# Side-chain choices for an antibody against a KTSC domain protein

The starting design is an antibody Fv modelled against a KTSC domain-containing protein from a Flavobacteriales bacterium. Every structure and binding effect described here is computed, and none is measured.

Target sequence: MRSLFLLSGLLVGLWAHGQDCYDLSGNSSWISLACHYDDGRMLIRMQGNDYVFCGVPSSIFNGLIRADSPGEYYQAYIKGRYSCY

Starting design: VH: EVQLLESGGDLIQPGGSLRLSCAASGVTFDDNAMSWVRQAPGKGLEWVSIIWAGGTTKYADSVKGRFTISRDNSKNTLYLQMHSLRAEDTAVYYCARFDVDIDSNVWGKGTTVTVSS VL: DIVMTQSPSFLSASVGDRVTITCRASQGIVLGLAWYQQKPGKAPKLLIQAIKKLASGVPSRFSGSGSGTEFTLTISSLQPEDFATYYCQQYWGFPSTFGQGTKVEIK

Predicted structure:
């Protein structure tokens, strides 16, 4: 199948429209993937689980993918701040 | 223990205005995402509005232009300013705080808004 | 809007029964699917998020599954405290929307 990350076919669908995805597994022990969409949705794979976030500005996403420690960045700037509910 | 408590619900005539408040205790808001969800009598749940970190907001089409969500983090309080109220706005209004990586989903007890002539 | 349709709308069951509630979305959903339990006069309680992730403190008899447009909540052995109304919610598309609810009551 066309899954680029070997985890699930859901990620292939996420790449179809207006998304930026970065593999962070080389730089973080517990955040392996982050994707951001034009409408402010963000997907983060943390410790093997996928999570959806909403209302995420590009500046926050860019900070995550450029961080020296993506895990510390998540805790400081993302956790609890961008739920979709 | 995190608690949310809504207030400001009342009986009001169509066209009127109300401001709902949601006070948090047991945890600081700390710029958390916060939502309003409502439930009309005998009906299901309807999402109303959300405010994210940094102040970005979104609204259900049914309330857009009439309702304004806001918060004051220094007072640990979320607000819903409602204008031009209609009979279909009659509901119990819940404030809620959600976090996708922590099971700290907290709902208030609700406050009742009744819009009737 | 993504319309969520639950089935059945009403279900009568006995303690110990296996109960399955289905939620169907009008469009495909990626991850953003939750289940709630609500008892009369109470706020909803989160049971499951991200299709299958059990919320803290929720008994293991509850489970979620599904993908695309069809999702299920399963209660493996119904207990007396499980008689309630259950809602699915999609939070993948804007606006977030709920199913109409499934009332589960004592047979």
């Amino acid at each position: 199948m066309r899954s680029l990350f070997l985890l699930s076919g859901l990620l292939v669908g996420l790449w179809a429209h207006g998304q930026d995805c970065y593999d962070l597994s080389g730089n973080s022990s517990w955040i392996s993937l982050a994707c951001h969409y034009d409408d402010g949705r963000m997907l983060i794979r943390m410790q093997g689980n996928d999570y959806v976030f909403c209302g995420v500005p590009s500046s926050i996403f860019n900070g995550l993918i450029r961080a020296d420690s993506p895990g510390e960045y998540y805790q400081a700037y993302i956790k609890g701040r961008y739920s979709c509910y | 223990e995190v608690q949310l408590l809504e207030s400001g619900g009342d009986l009001i005539q169509p066209g009127g205005s109300l401001r709902l408040s949601c006070a948090a205790s047991g945890v600081t808001f700390d710029d958390n995402a916060m939502s309003w969800v409502r439930q009309a009598p005998g009906k299901g749940l309807e999402w109303v509005s959300i405010i994210w970190a940094g102040g970005t907001t979104k609204y259900a089409d049914s309330v857009k232009g009439r309702f304004t969500i806001s918060r004051d983090n220094s007072k640990n309080t979320l607000y819903l300013q409602m204008h031009s109220l209609r009979a279909e706005d009659t509901a119990v209004y819940y404030c809620a705080r959600f976090d996708v990586d922590i099971d700290s989903n907290v709902w208030g007890k609700g406050t009742t808004v009744t819009v009737s002539s | 809007d993504i319309v969520m349709t639950q089935s059945p709308s009403f279900l009568s069951a006995s303690v110990g029964d296996r109960v399955t509630i289905t939620c169907r979305a009008s469009q495909g959903i990626v991850l953003g699917l939750a289940w709630y339990q609500q008892k009369p006069g109470k706020a909803p309680k989160l049971l499951i998020q991200a299709i299958k992730k059990l919320a803290s403190g929720v008994p293991s008899r509850f489970s979620g599954s599904g993908s695309g447009t069809e999702f299920t909540l399963t209660i493996s052995s119904l207990q007396p405290e499980d008689f309630a109304t259950y809602y699915c919610q999609q939070y993948w598309g804007f606006p977030s929307t709920f199913g109409q609810g499934t009332k589960v009551e004592i047979k």

HC and LC mark the antibody's heavy and light chains, each numbered sequentially; residues without either label belong to the target. The HC lies along the target's terminal loop, with HC W52 against C54, G55 and Y82, and HC F98 against S83 and Y85. The LC covers neighbouring strands, with LC L31 on L43, D50 and V52, and LC W92 on R41 and V52.

Each round is compared with the working design, the best so far. Swaps carry forward only when they improve it.

## Round 1

Problem: What does HC W52Y + LC Q89H do?

Solution: Predicted binding is weaker. HC W52, in CDR-H2, packs against C54, G55 and Y82 and hydrogen-bonds to target backbone, while LC Q89 only grazes Y85. The variant has no reliable pose. Losing the broad indole is a plausible cause, but the swaps are not separated.

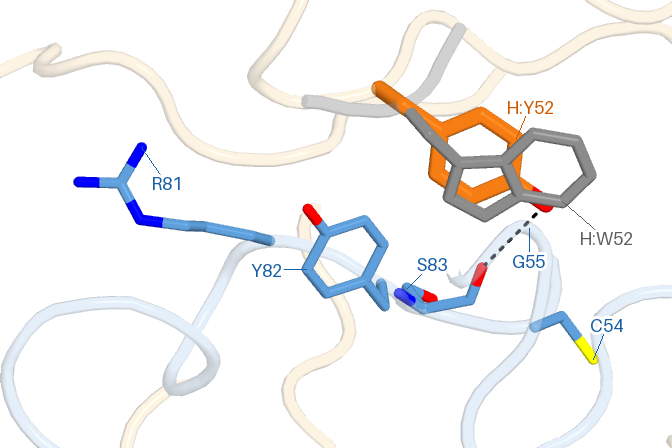
HC W52Y beside target C54, G55 and Y82, with the old side chain gray, the new one orange and target residues blue. In every panel, a dashed line is a polar contact in that particular model; a bond that most other predictions lack is treated as absent in the text.

## Round 2

Problem: How does LC K53V, in CDR-L2, fare?

Solution: The variant is predicted to bind more tightly and becomes the working design. Lysine packs against Y51 and hydrogen-bonds to it, whereas valine makes no lasting contact here. Framework HC W47 gains packing on Y85. Confining a flexible, charged lysine may cost more than its contacts repay.

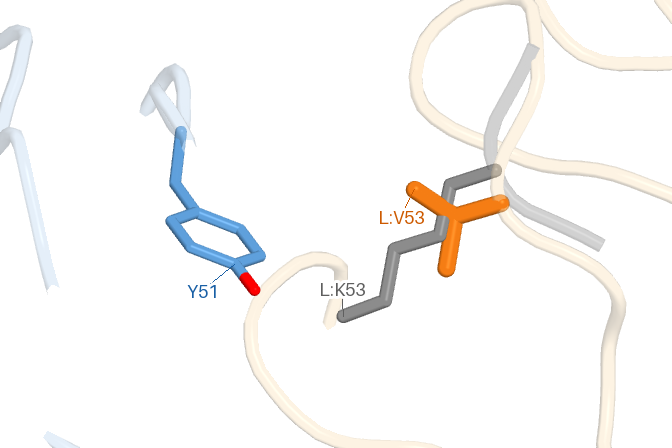
LC K53V beside target Y51.

## Round 3

Problem: What follows from LC Q89F, in CDR-L3?

Solution: Predicted binding weakens. Both side chains pack on Y85. LC Y36 gains a hydrogen bond to that tyrosine, but HC W47 loses contact with it, suggesting that the added ring disturbs a crowded site.

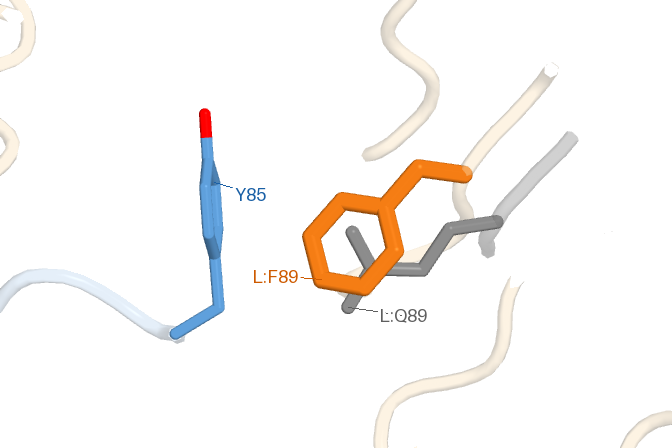
LC Q89F beside target Y85.

## Round 4

Problem: What is the effect of HC D101I, in CDR-H3?

Solution: Predicted binding is about the same. Aspartate hydrogen-bonds to Y74 in the target's helix; isoleucine instead packs against M46, Y51 and Y74. The nonpolar contact may roughly offset the lost bond.

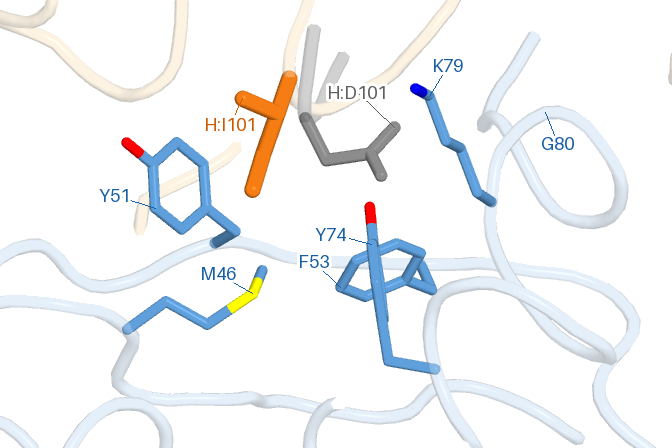
HC D101I near target M46, Y51 and Y74.

## Round 5

Problem: How does LC L31W, in CDR-L1, compare?

Solution: It is predicted to bind more weakly. Tryptophan keeps leucine's packing on L43, D50 and V52 and adds a hydrogen bond to D50. These contacts do not explain the loss, though the ring may be too bulky.

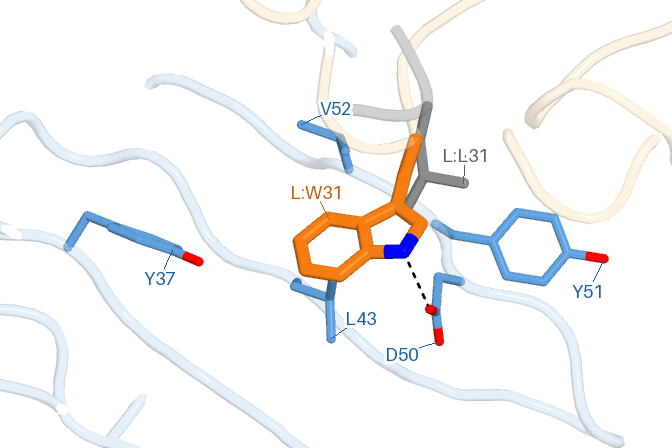
LC L31W near target L43, D50 and V52.

## Round 6

Problem: What happens next door with LC V30R?

Solution: Weaker binding is predicted. Valine just brushes V52, and arginine only skims Y37 and L43, finding no salt bridge. The new charge seems to earn nothing, and HC W47 loses its packing on Y85.

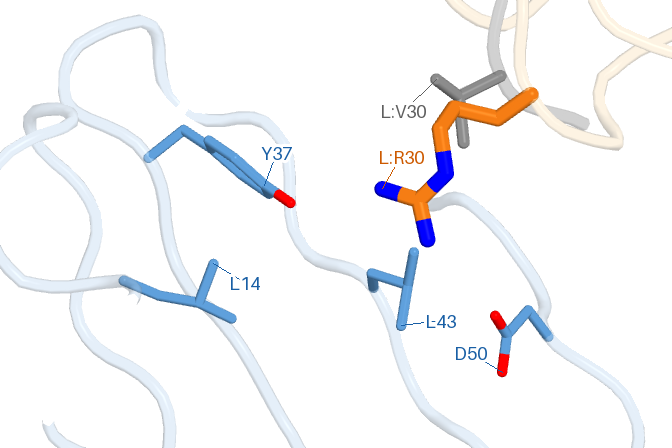
LC V30R near target Y37 and L43.

## Round 7

Problem: What does HC S35F + LC L31F do?

Solution: Predicted binding is far weaker. At HC 35, in CDR-H1, packing on Y85 replaces a hydrogen bond to its backbone. LC F31 keeps D50 but loses L43 and V52, and the pose shifts. Either ring could be pushing the antibody out of place.

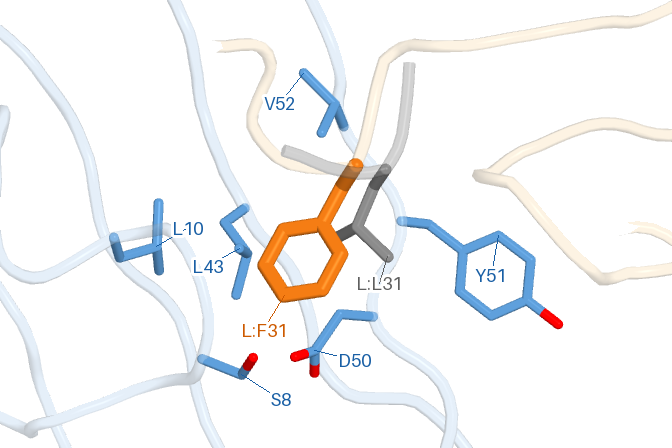
LC L31F near target L43, D50 and V52.

## Round 8

Problem: How does HC F98L + LC L31T fare?

Solution: Predicted binding is stronger, and both swaps join the working design. In CDR-H3, leucine preserves phenylalanine's backbone hydrogen bond to S83 and packing on Y85. LC T31 gives up L43 and V52 but hydrogen-bonds to the backbone of D50. LC Q49 and LC A50 also gain contacts, with Y85 and Y51 respectively. Smaller side chains may allow closer seating, though neither swap can take sole credit.

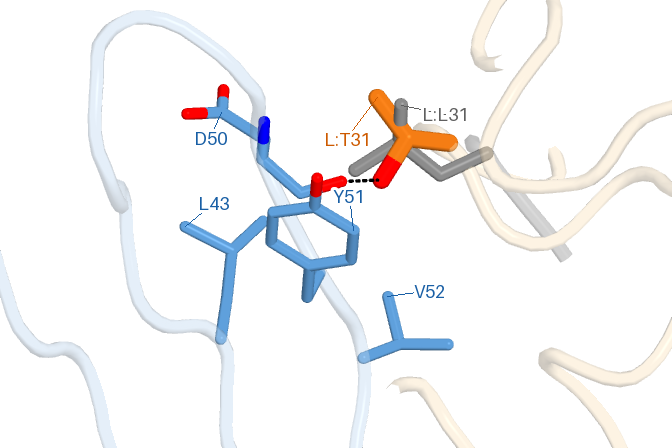
LC L31T near target L43, D50 and V52.

## Round 9

Problem: What comes of LC K52R, in CDR-L2?

Solution: Predicted binding hardly changes. Lysine grazes N49, while arginine hydrogen-bonds to N49 and the backbone of G48. Bonds at this loop may do little more than replace bonds to water.

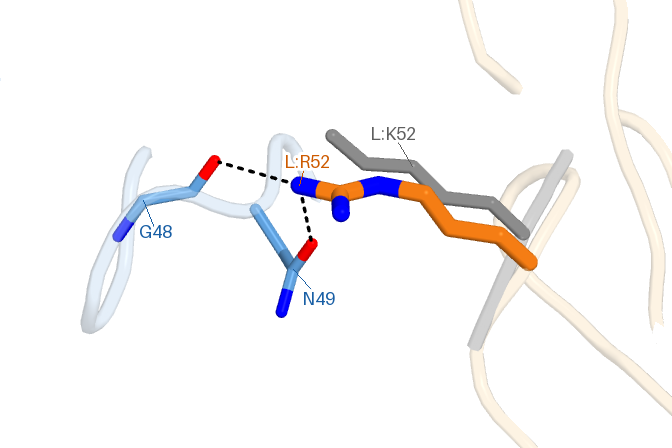
LC K52R beside target G48 and N49.

## Round 10

Problem: What is the effect of HC V100P + LC G32D?

Solution: The pair is predicted to bind much more weakly. Proline retains valine's packing on Y51 and F53 from CDR-H3. In CDR-L1, aspartate packs on V52, which glycine only brushes, and forms a salt bridge with R41. However, LC T31 loses D50 and LC A50 loses Y51. Either swap could distort its loop.

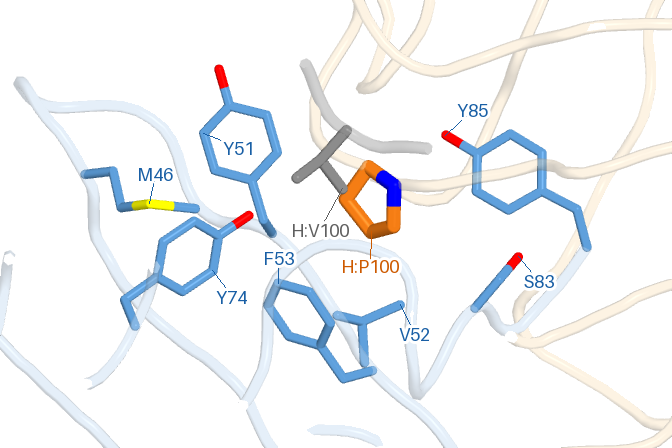
HC V100P near target Y51 and F53.

## Round 11

Problem: What does LC Y91F + LC W92Y do in CDR-L3?

Solution: Much weaker binding is predicted. LC F91 still packs on C84 and Y85 but loses V52 and the hydrogen bond to Y85. LC Y92 still packs on R41 and V52 and bonds to R41, but no longer reaches Y37. Reduced coverage of the strands may matter, although the blame cannot be divided.

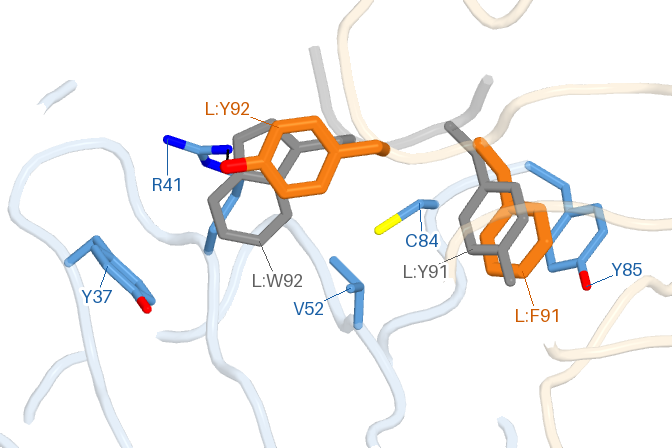
LC Y91F + LC W92Y near target Y37, R41, V52, C84 and Y85.

## Round 12

Problem: How does HC L98F + LC V53K, restoring starting residues, compare?

Solution: Predicted binding is weaker. HC F98 makes the same contacts as leucine. LC V53 by now packs on N49 and Y51, which lysine scarcely reaches. This agrees with round 2 in favoring valine, while leaving the effect of HC 98 unresolved.

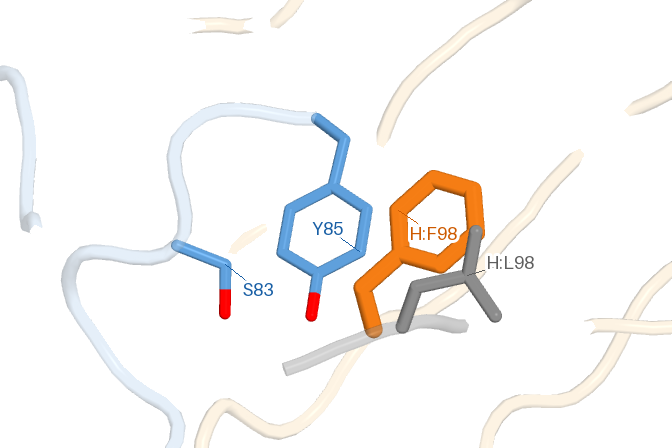
HC L98F beside target S83 and Y85.

## Round 13

Problem: What follows from LC Y91H?

Solution: This variant is predicted to bind more weakly. Histidine keeps the packing on C84 and Y85 and the hydrogen bond to Y85, but loses V52. Retaining that bond is apparently not enough.

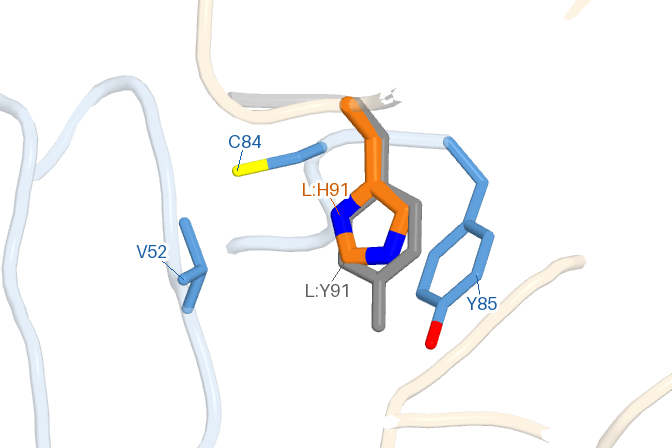
LC Y91H near target V52, C84 and Y85.

## Round 14

Problem: What does LC V30A do?

Solution: Predicted binding stays roughly level. Valine only grazes L43 and alanine has no persistent contact, so there is probably little to lose.

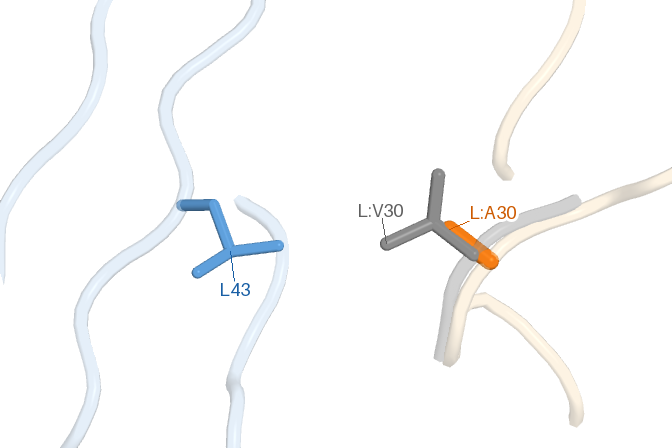
LC V30A near target L43.

## Round 15

Problem: How does LC Y91K fare?

Solution: Predicted binding is essentially unchanged. Lysine only brushes V52, C54, C84 and Y85, giving up tyrosine's packing and hydrogen bond. HC W47, HC I50 and LC F94 now pack on Y85, perhaps compensating. Neither the ring nor its bond appears indispensable, so lost V52 packing cannot alone explain round 13.

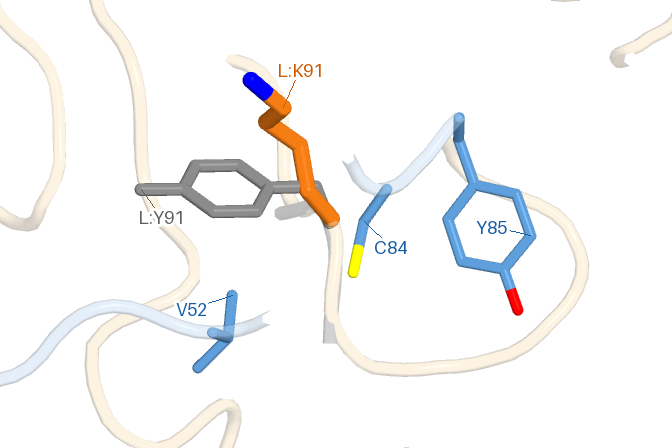
LC Y91K near target V52, C84 and Y85.

## Round 16

Problem: What is the effect of LC G93D, in CDR-L3?

Solution: Tighter binding is predicted, and the swap enters the working design. Like glycine, aspartate only grazes R41, with no salt bridge. Elsewhere, HC W47 gains packing on Y85 and LC F94 on C84. A steadier loop or longer-range attraction to R41 may help, but direct contacts do not explain the gain.

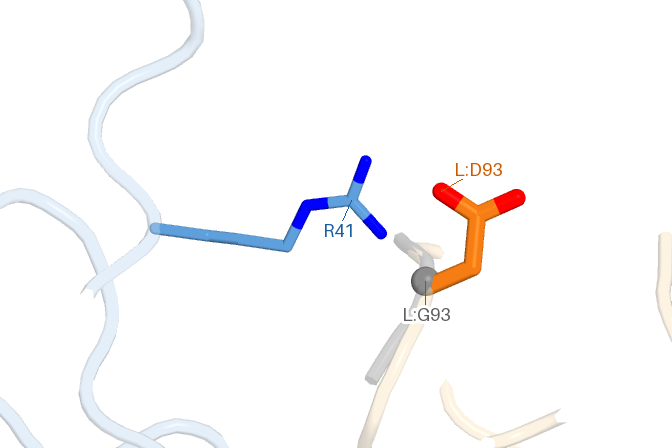
LC G93D near target R41.

## Round 17

Problem: What happens with LC G32H?

Solution: Predicted binding is far weaker. Histidine packs on V52 where glycine scarcely reaches it, and the distant CDR-H1 contacts with G80 and R81 rearrange. Together with round 10, this suggests little room for a side chain here.

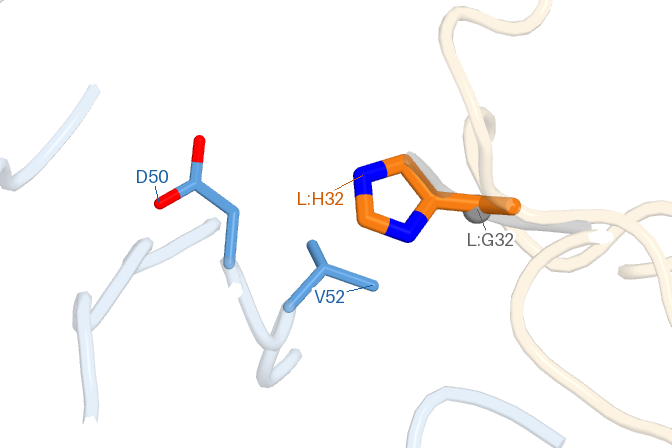
LC G32H near target D50 and V52.

## Round 18

Problem: What does HC S35A + HC V100L do?

Solution: The pair is predicted to bind more weakly. Alanine lacks the hydroxyl that bonds to the backbone of Y85, and LC Y91 also loses its bond to that residue. Leucine packs on Y51 and F53 as valine does. The lost bonds are a plausible cause, though leucine's bulk could contribute.

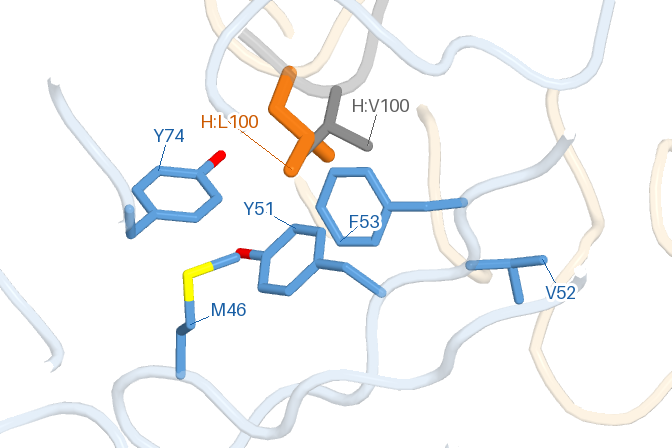
HC V100L near target Y51 and F53.

## The final design

The best design, from round 16, carries HC F98L + LC L31T + LC K53V + LC G93D. It is predicted to bind far more tightly than the start, with a confidently modelled interface.

Final design: VH: EVQLLESGGDLIQPGGSLRLSCAASGVTFDDNAMSWVRQAPGKGLEWVSIIWAGGTTKYADSVKGRFTISRDNSKNTLYLQMHSLRAEDTAVYYCARLDVDIDSNVWGKGTTVTVSS VL: DIVMTQSPSFLSASVGDRVTITCRASQGIVTGLAWYQQKPGKAPKLLIQAIKVLASGVPSRFSGSGSGTEFTLTISSLQPEDFATYYCQQYWDFPSTFGQGTKVEIK

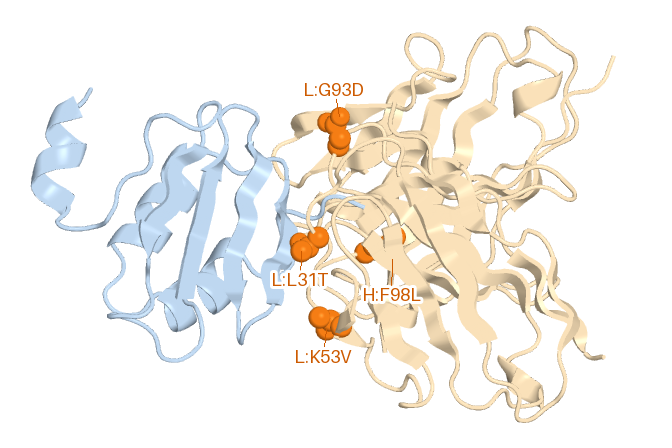
The whole final complex, with the target pale blue, the binder pale orange and side chains that differ from the start as orange spheres.

## What this target wants

Along the terminal loop, the predictions favor keeping the broad ring of HC W52 against C54, G55 and Y82, and the small hydroxyl of HC S35 at the Y85 backbone. HC W47, HC L98 and LC Y91 surround Y85, while acidic HC D31 and HC D101 pair with R81 and K79.

Across the strands, they favor compact side chains: nonpolar HC V100 on Y51 and F53, nonpolar LC V53 on N49 and Y51, polar LC T31 at the D50 backbone, and glycine at LC 32. Aromatic LC W92 spans Y37, R41 and V52, with aspartate preferred to glycine at LC 93. Support for HC S35, HC W52, HC L98, HC V100, LC T31 and LC W92 comes from paired swaps and is less certain.

The predictions disfavor large rings at LC 31, LC 32, LC 89 and probably HC 35, as well as arginine at LC 30, lysine at LC 53 and histidine at LC 91. An added hydrogen bond or salt bridge does not reliably strengthen predicted binding, so the fit of the whole interface is the better guide.